# Designing an antibody Fv against an Armatimonadota protein kinase

The target is a protein kinase from Armatimonadota, possibly a single domain of it: MTSEDKAVEAEVLAITRKMLHAMYTADPEAHRAHSTEDMSAFEWYIAPYRVDGLDFHLDLIRGGGNGSPSRLDMLTPRVQVHGDTAIVCYTLLKTTLSATGPAEFSRINETRVFVKQDGVWKMAHLHKSPAA

The starting Fv, numbered sequentially along its heavy (H:) and light (L:) chains, is: VH: DVQLQESGPSLVKPSQTLSLTCSVTGDSVRLGLWSWIRKFPGNRLEYMGYVIGKGFTRYNPSLKSRISITRDTSKNQYYLDLNSVTTEDTATYYCANILAYYWGQGTLVTVSA VL: DIVLTQSPATLSVTPGNSVSLSCRASQSVYRSLHWYQQKSHESPRLLIKYASTLESGIPSRFRGRGRGTRFRLSINSVETEDFGMYFCQQNREGIITFGGGTKLEIK

Here is the predicted structure of the unmutated complex.
């Protein structure tokens, strides 16, 4: 892996961590700044089909997405750099604490595809699926 | 299978609030995007707005502060309130999850003195 | 807002003949353009999603084409059950918009 590839890996992972932070804050700014206007997403809890358009995705974030976790852990992250495309894959562990019951855990497999546009890495596609 | 069904009054007087309920079976209103759409006489469709997540809403600007879309996850229902109606609000009202392409059957609401 | 313009407003056809309906967007919606059929006293029924993908259970005589700003719905050999309203709809932007509709009626 070249030093340029390592720099791209660090950059797209940093963007991804900012995007994941929105699950705590409902602040869509990282998504707005680092997504293409025509991005697409598969998110099973939204629809059984692909949803096109950044605006719907930003509103989902403003609405708290798939709930507010107590803790997020990015497990087994991997970045594949292919020129002006970078593929980020990981399993997201969501921990939700409750005052009245046991902690809940869920695992979500996530893929983010980034493209470089005008010197900026932007997410063009998001795929989420439940991991057992 | 997902089913949506509208319920509410068929006649509302001008200046009153139009209130409709959408009952959902086969899916949860807790997540996803849940919307209201209306069809005017003359077959023009108008997207009214939606609610998503923990209550974020986006409304058609033409309806501004007259519209409110809310939900009750314990009943698996979501609601339309349209304030200060006029005869121009006479339409068939649909609840829909437009992203999943599910529509209710529609309910005609007439605004008349 | 993205304005969708459908033409013609009314299309009279004899069953067995073929027709084509037009939808034009005021700005590009790429392929996020969908077609619905609505018969009297029924809810809208999805025919075509993403410009050209036929919905399950819809007869193959329906065909969608286009991308960007210009879209067409074709019905090959119109059957009597096809009469009714046809709407295009875009959902690329958060404000969903519909075309004004085309009424397909018996000649």
């Amino acid at each position: 892996m070249t030093s340029e590839d390592k720099a791209v890996e660090a950059e797209v992972l940093a963007i991804t961590r900012k995007m994941l932070h929105a699950m705590y804050t409902a602040d869509p700014e990282a998504h707005r700044a680092h997504s293409t206007e025509d991005m697409s997403a598969f998110e099973w809890y939204i629809a059984p089909y692909r949803v096109d358009g950044l605006d719907f995705h930003l509103d989902l974030i403003r609405g708290g997405g798939n709930g507010s976790p107590s803790r997020l852990d990015m497990l087994t992250p991997r970045v594949q750099v292919h020129g002006d495309t970078a593929i980020v894959c990981y399993t997201l562990l969501k921990t939700t604490l409750s005052a009245t019951g046991p902690a809940e855990f869920s695992r979500i497999n996530e893929t983010r595809v980034f493209v470089k546009q005008d010197g900026v890495w932007k997410m063009a596609h998001l795929h989420k699926s439940p991991a057992a | 299978d997902v089913q949506l069904q509208e319920s509410g009054p068929s006649l509302v007087k001008p200046s009153q609030t139009l209130s409709l309920t959408c009952s959902v079976t086969g899916d949860s209103v807790r997540l996803g995007l849940w919307s209201w759409i209306r069809k005017f006489p003359g077959n023009r469709l108008e997207y009214m707005g939606y609610v998503i997540g923990k209550g974020f809403t986006r409304y058609n600007p033409s309806l501004k502060s007259r519209i409110s879309i809310t939900r009750d996850t314990s009943k698996n229902q979501y609601y339309l309130d349209l304030n200060s109606v006029t005869t121009e609000d006479t339409a068939t009202y649909y609840c829909a999850n437009i992203l999943a392409y599910y529509w209710g059957q529609g309910t005609l609401v007439t605004v008349s003195a | 807002d993205i304005v969708l313009t459908q033409s013609p407003a009314t299309l009279s056809v004899t069953p067995g003949n073929s027709v084509s309906l037009s939808c034009r967007a005021s700005q590009s919606v790429y392929r996020s353009l969908h077609w619905y059929q609505q018969k009297s006293h029924e809810s809208p029924r999805l025919l075509i999603k993403y410009a050209s993908t036929l919905e399950s259970g819809i007869p193959s005589r329906f065909r969608g084409r286009g991308r960007g700003t210009r879209f067409r719905l074709s019905i090959n050999s119109v059957e009597t059950e096809d009469f009714g309203m046809y709407f295009c709809q875009q959902n690329r932007e958060g404000i969903i918009t519909f075309g004004g509709g085309t009424k397909l009626e018996i000649k």

None of these binders has been made or assayed; all structures and binding effects are predictions.

## H:p.Gly53Arg, H:p.Lys54Met and L:p.Arg92Ser

In CDR-H2, H:Gly53 grazes target Gly63, while H:Lys54 hydrogen-bonds to Gly63, backbone to backbone, and to Ser68. L:Arg92 brushes Glu37, Asp38 and Gly53. The predicted effect is strongly negative, so the start remains the parent sequence. H:Met54 rests on Gly63 and Gly65 without either bond, the other new residues scarcely engage, and the pose shifts. Lost anchoring of CDR-H2 may contribute.

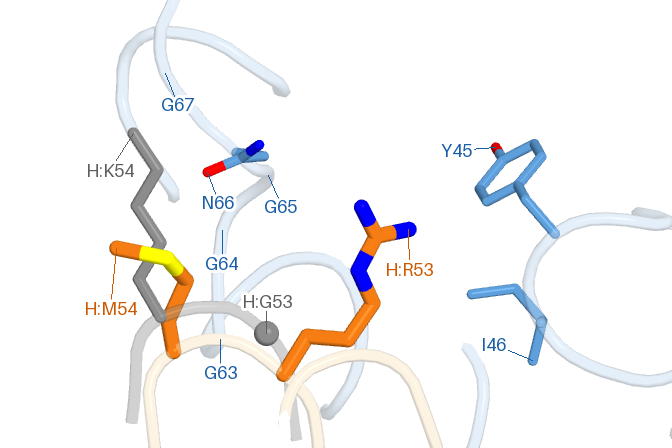
H:p.Lys54Met and H:p.Gly53Arg by target Tyr45, Ile46 and Gly63 to Gly67, with old side chains gray, new ones orange and target residues blue. These views use one predicted model apiece and draw its polar contacts as dashes; a bond that most other predictions lack is treated as absent in the text.

## L:p.Glu93Ser

L:Glu93, in CDR-L3, lightly touches target Asp55 and Phe56. The modelled interface improves, and this becomes the parent sequence. Serine touches them just as lightly, so the benefit probably comes from removing a negative charge beside Asp55.

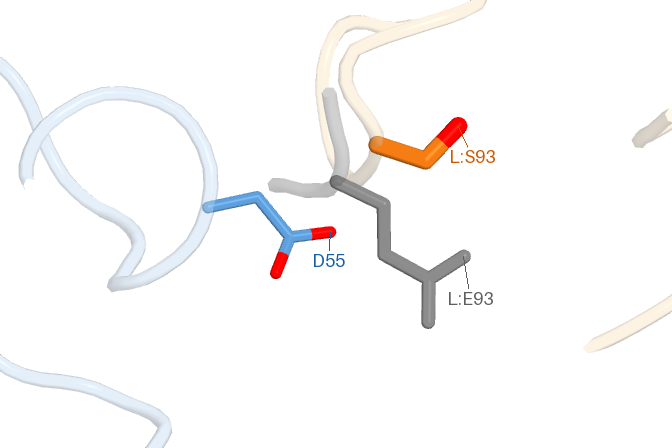
L:p.Glu93Ser beside target Asp55.

## H:p.Tyr101Phe and L:p.Arg92Phe

H:Tyr101 lies against target Tyr49, and L:Arg92 only skims Glu37 and Asp55. The predicted effect is positive, and both changes carry forward. H:Phe101 keeps the Tyr49 contact, while L:Phe92 settles against Glu37, Asp38, Asp52 and Gly53. A ring covering this loop surface plausibly offers more than an arginine with no salt bridge, though neither change is tried alone.

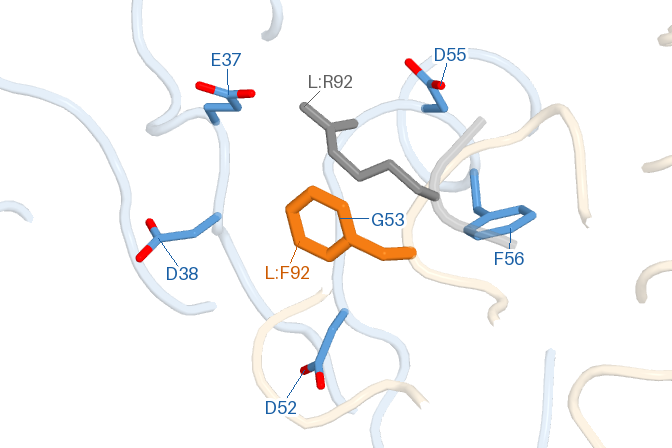
L:p.Arg92Phe with target Glu37, Asp38, Asp52, Gly53, Asp55 and Phe56.

## H:p.Leu33Phe, L:p.Arg31Ser and L:p.Asn91Ser

H:Leu33 and L:Asn91 both press on target Phe56; L:Arg31 has no steady partner. Together the changes improve the modelled interface and enter the parent sequence. H:Phe33 spans Ile46 and Phe56, L:Ser31 hydrogen-bonds to Arg50, and L:Ser91 makes only glancing contact. Fuller hydrophobic packing and removal of a positive charge near Arg50 could both help.

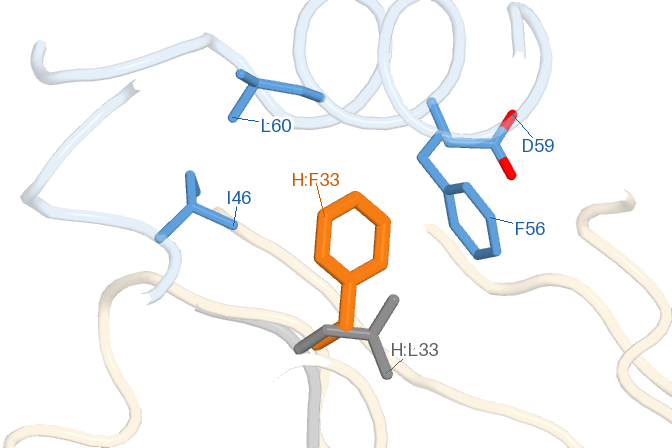
H:p.Leu33Phe among target Ile46, Phe56, Asp59 and Leu60.

## H:p.Phe56Glu and H:p.Tyr102Leu

H:Phe56 covers Asp59 and Arg62 on the target helix, and H:Tyr102 grazes Pro48. The modelled interface deteriorates sharply, and the pair is dropped. H:Glu56 forms a salt bridge with Arg62, but both it and H:Ile52 lose their packing on Asp59, and H:Leu102 has no stable contact. An acid near Asp59 seems a poor trade for the ring.

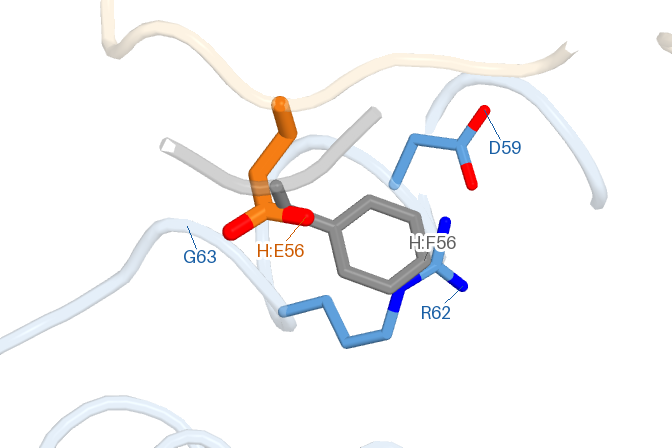
H:p.Phe56Glu by target Asp59, Arg62 and Gly63.

## H:p.Phe33Met and H:p.Lys54Met

H:Phe33 bridges target Ile46 and Phe56, while H:Lys54 bonds to Gly63 and Ser68. The predicted effect is negative, so the parent sequence stands. H:Met33 no longer reaches Ile46. H:Met54 keeps the backbone bond and touches Gly67, but loses Ser68. Either loss could be responsible.

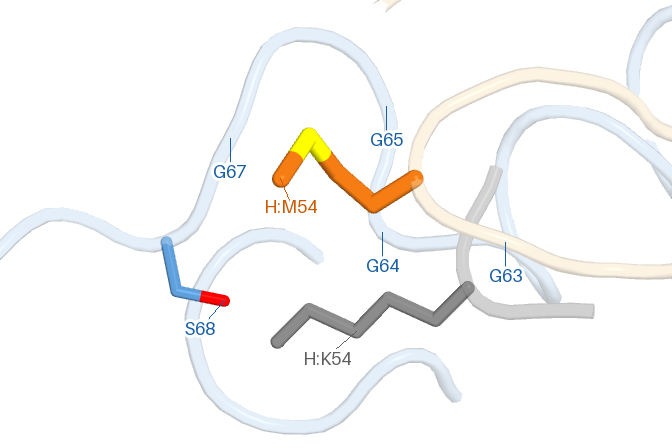
H:p.Lys54Met along target Gly63, Gly64, Gly65, Gly67 and Ser68.

## H:p.Gly53Leu and L:p.Ile96Pro

H:Gly53 just meets target Gly63, and L:Ile96 rests on Phe56. The predicted effect is neutral, and neither change is kept. Proline preserves the Phe56 contact. Leucine reaches Leu60 and Gly65, but H:Lys54 loses its Gly63 backbone bond while gaining one to Gly67, so gains and losses may cancel.

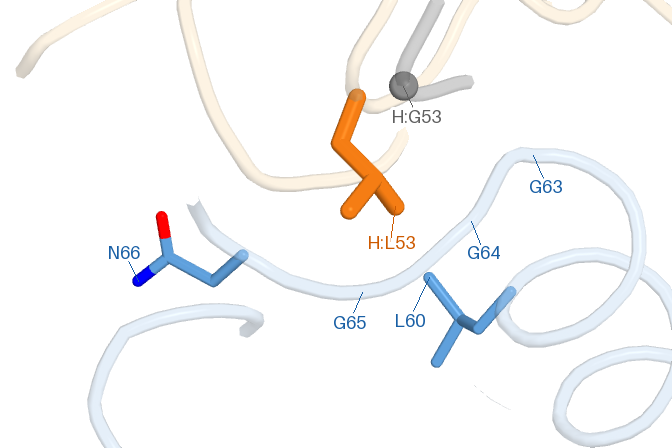
H:p.Gly53Leu near target Leu60 and Gly63 to Asn66.

## H:p.Gly53Val and L:p.Gly94Ser

H:Gly53 skims target Gly63, while the L:Gly94 backbone hydrogen-bonds to Asp55. The modelled interface holds level, and the parent sequence stays. Serine adds hydrogen bonding to Asp55 and packs there and on Phe56; valine leans on Gly63. A possible offset is that H:Lys54 trades its Gly63 and Ser68 bonds for Gly64.

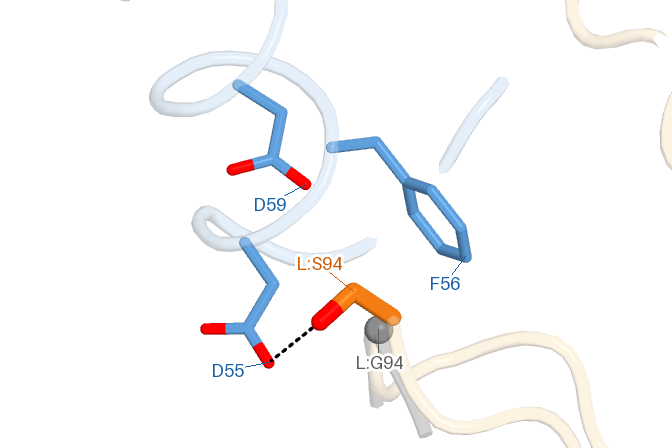
L:p.Gly94Ser with target Asp55, Phe56 and Asp59.

## H:p.Leu31Val, H:p.Asn97Arg and L:p.Ser91Pro

H:Leu31 sits against target Tyr45 and Asn66. H:Asn97 brushes Ile46, as L:Ser91 does Asp52 and Phe56. This set is discarded because the modelled interface deteriorates. The shorter valine misses Asn66, and arginine and proline remain marginal. The H:Leu99 contact with Val51 and the L:Ser31 bond to Arg50 also go, suggesting a wider disturbance.

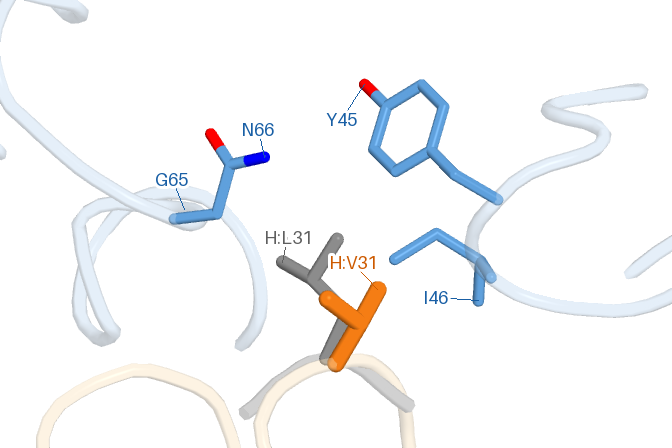
H:p.Leu31Val by target Tyr45, Ile46, Gly65 and Asn66.

## H:p.Gly53Tyr, H:p.Asn97Val and L:p.Ile96Val

H:Gly53 and H:Asn97 lightly touch target Gly63 and Ile46 respectively, and L:Ile96 contacts Phe56. A large negative effect is predicted, and none is retained. L:Val96 still meets Phe56, H:Val97 loses touch, and H:Tyr53 gains no packing while the neighbouring backbone bond to Gly63 breaks. That bond also breaks in neutral trials, so it cannot alone explain the drop.

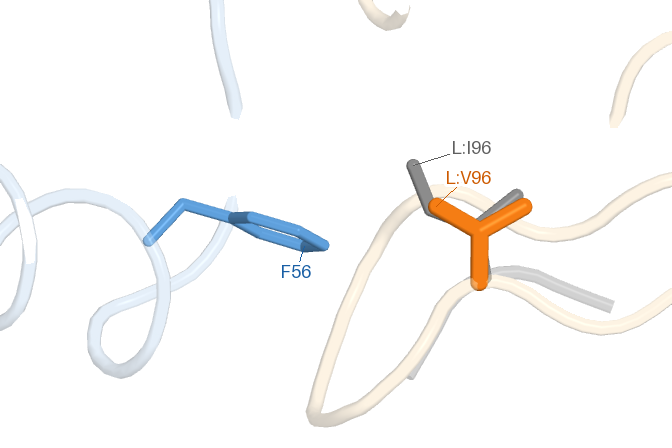
L:p.Ile96Val against target Phe56.

## H:p.Leu31Phe, L:p.Tyr30Phe and L:p.Ser31Ala

H:Leu31 contacts target Tyr45 and Asn66, L:Tyr30 lies on Asp38, and L:Ser31 bonds to Arg50. The predicted effect is negligible, leaving the parent sequence in place. Both phenylalanines keep the old packing, while alanine gives up the Arg50 bond, which therefore seems dispensable here.

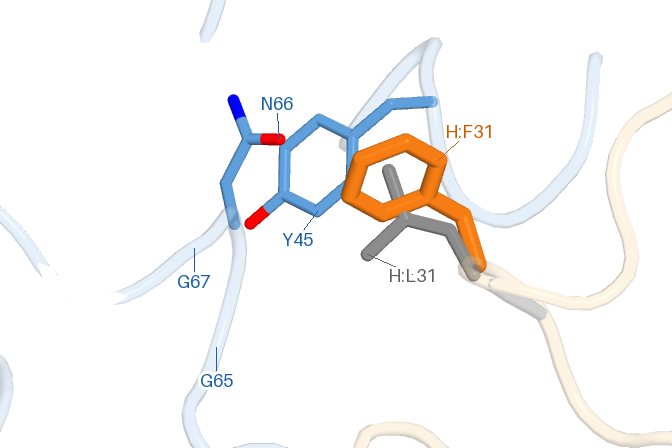
H:p.Leu31Phe with target Tyr45, Gly65, Asn66 and Gly67.

## H:p.Gly32Phe and H:p.Leu99Gln

H:Gly32 grazes target Tyr45 and Ile46; H:Leu99, in CDR-H3, packs against Val51 and Phe56. The modelled interface deteriorates, and both changes are set aside. H:Phe32 reaches Tyr45, Ile46, Leu60 and Asn66, but apparently displaces H:Leu31. Glutamine loses Phe56 and puts a polar group beside Val51, probably another cost.

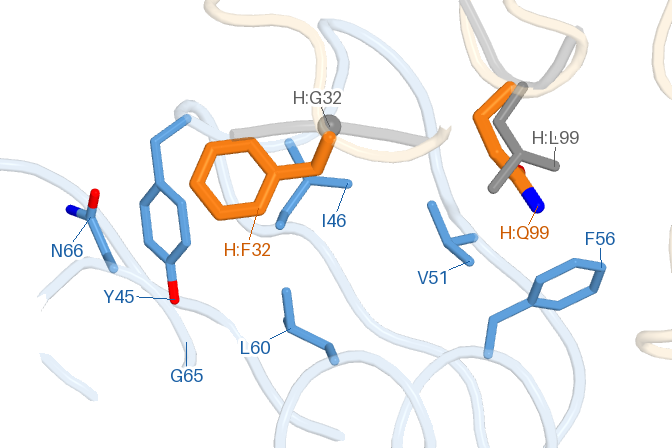
H:p.Leu99Gln and H:p.Gly32Phe among target Tyr45, Ile46, Val51, Phe56, Leu60, Gly65 and Asn66.

## H:p.Tyr102Phe

H:Tyr102 has only a faint contact with target Pro48. The modelled interface is essentially unchanged, and tyrosine stays. Phenylalanine makes no steady contact, so the hydroxyl appears to matter little.

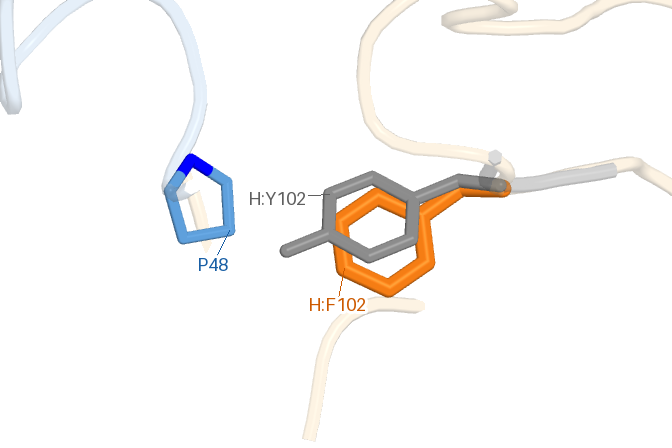
H:p.Tyr102Phe near target Pro48.

## H:p.Phe33Tyr

H:Phe33 nestles against target Ile46 and Phe56. This trial has a neutral predicted effect and is not adopted. Tyrosine keeps both contacts and hydrogen-bonds to the Phe56 backbone, perhaps only repaying the cost of taking its hydroxyl out of water.

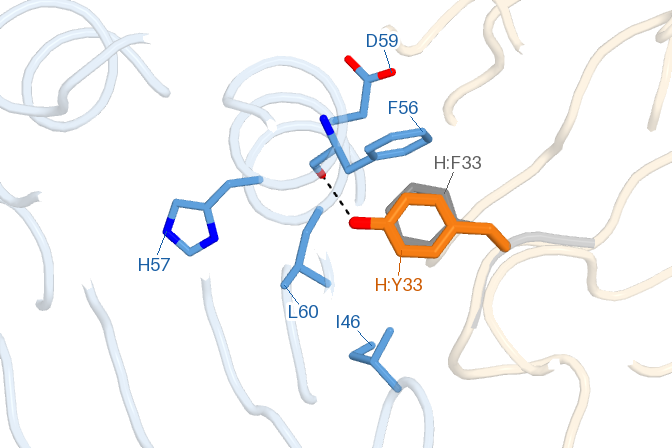
H:p.Phe33Tyr with target Ile46, Phe56, His57, Asp59 and Leu60.

## H:p.Tyr50Lys, H:p.Phe56Arg and H:p.Asn97Gln

H:Tyr50 packs on target Phe56 and Asp59 and hydrogen-bonds to the latter. H:Phe56 covers Asp59 and Arg62, and H:Asn97 brushes Ile46. The predicted effect is severely negative, and the parent sequence is kept. The Fv adopts a different pose, with lysine and arginine bonding to the backbone of Gly63 to Gly65 and glutamine disengaged. The two rings probably help hold it on the helix.

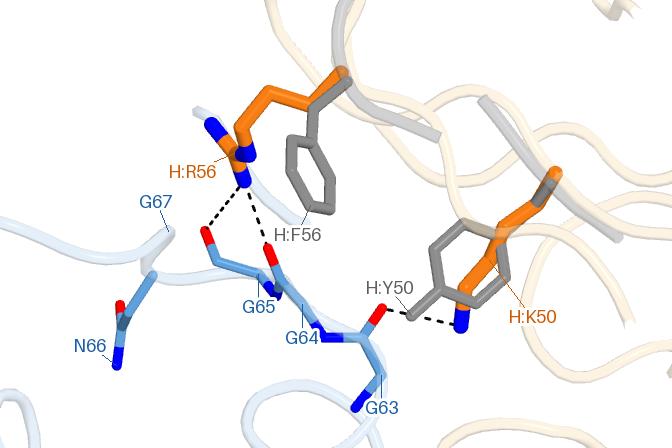
H:p.Phe56Arg and H:p.Tyr50Lys by target Gly63 to Gly67, with the old binder laid onto the new pose.

## What this target wants

The best design combines H:p.Leu33Phe, H:p.Tyr101Phe, L:p.Arg31Ser, L:p.Asn91Ser, L:p.Arg92Phe and L:p.Glu93Ser. Its interface is confidently modelled and predicted to be far better than the starting one: VH: DVQLQESGPSLVKPSQTLSLTCSVTGDSVRLGFWSWIRKFPGNRLEYMGYVIGKGFTRYNPSLKSRISITRDTSKNQYYLDLNSVTTEDTATYYCANILAFYWGQGTLVTVSA VL: DIVLTQSPATLSVTPGNSVSLSCRASQSVYSSLHWYQQKSHESPRLLIKYASTLESGIPSRFRGRGRGTRFRLSINSVETEDFGMYFCQQSFSGIITFGGGTKLEIK

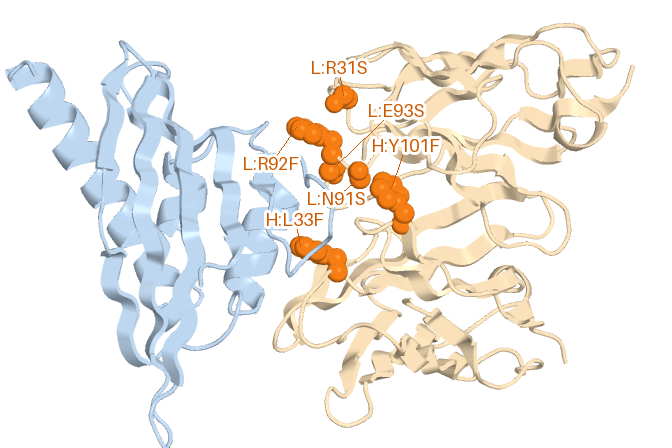
The final complex, with the target pale blue, the binder pale orange and side chains that differ from the start as orange spheres.

The predictions favor a hydrophobic cradle for target Phe56, built from H:Tyr50, H:Leu99, L:Ile96 and a phenylalanine or tyrosine at H:33 that also reaches Ile46. Along the helix, they favor H:Ile52 and the H:Tyr50 and H:Phe56 rings against Asp59, with H:Arg58 forming salt bridges to Asp55 and Asp59.

On the target's loops, the favored designs keep H:Lys54 bonded to Gly63 and Ser68, and leucine or phenylalanine at H:31 on Tyr45 and Asn66. Aromatic rings suit H:101 and L:50 against Tyr49, and L:30 and L:92 against Asp38, with small polar residues at L:32 by Asp52 and L:93 by Asp55.

The predictions disfavor an acid at L:93. Less certainly, since these changes come in groups, they disfavor charges replacing the CDR-H2 rings, methionine at H:54, glutamine at H:99, a ring at H:32, and arginine or tyrosine at H:53. An added hydrogen bond or salt bridge does not by itself promise better predicted binding, especially when existing packing is lost.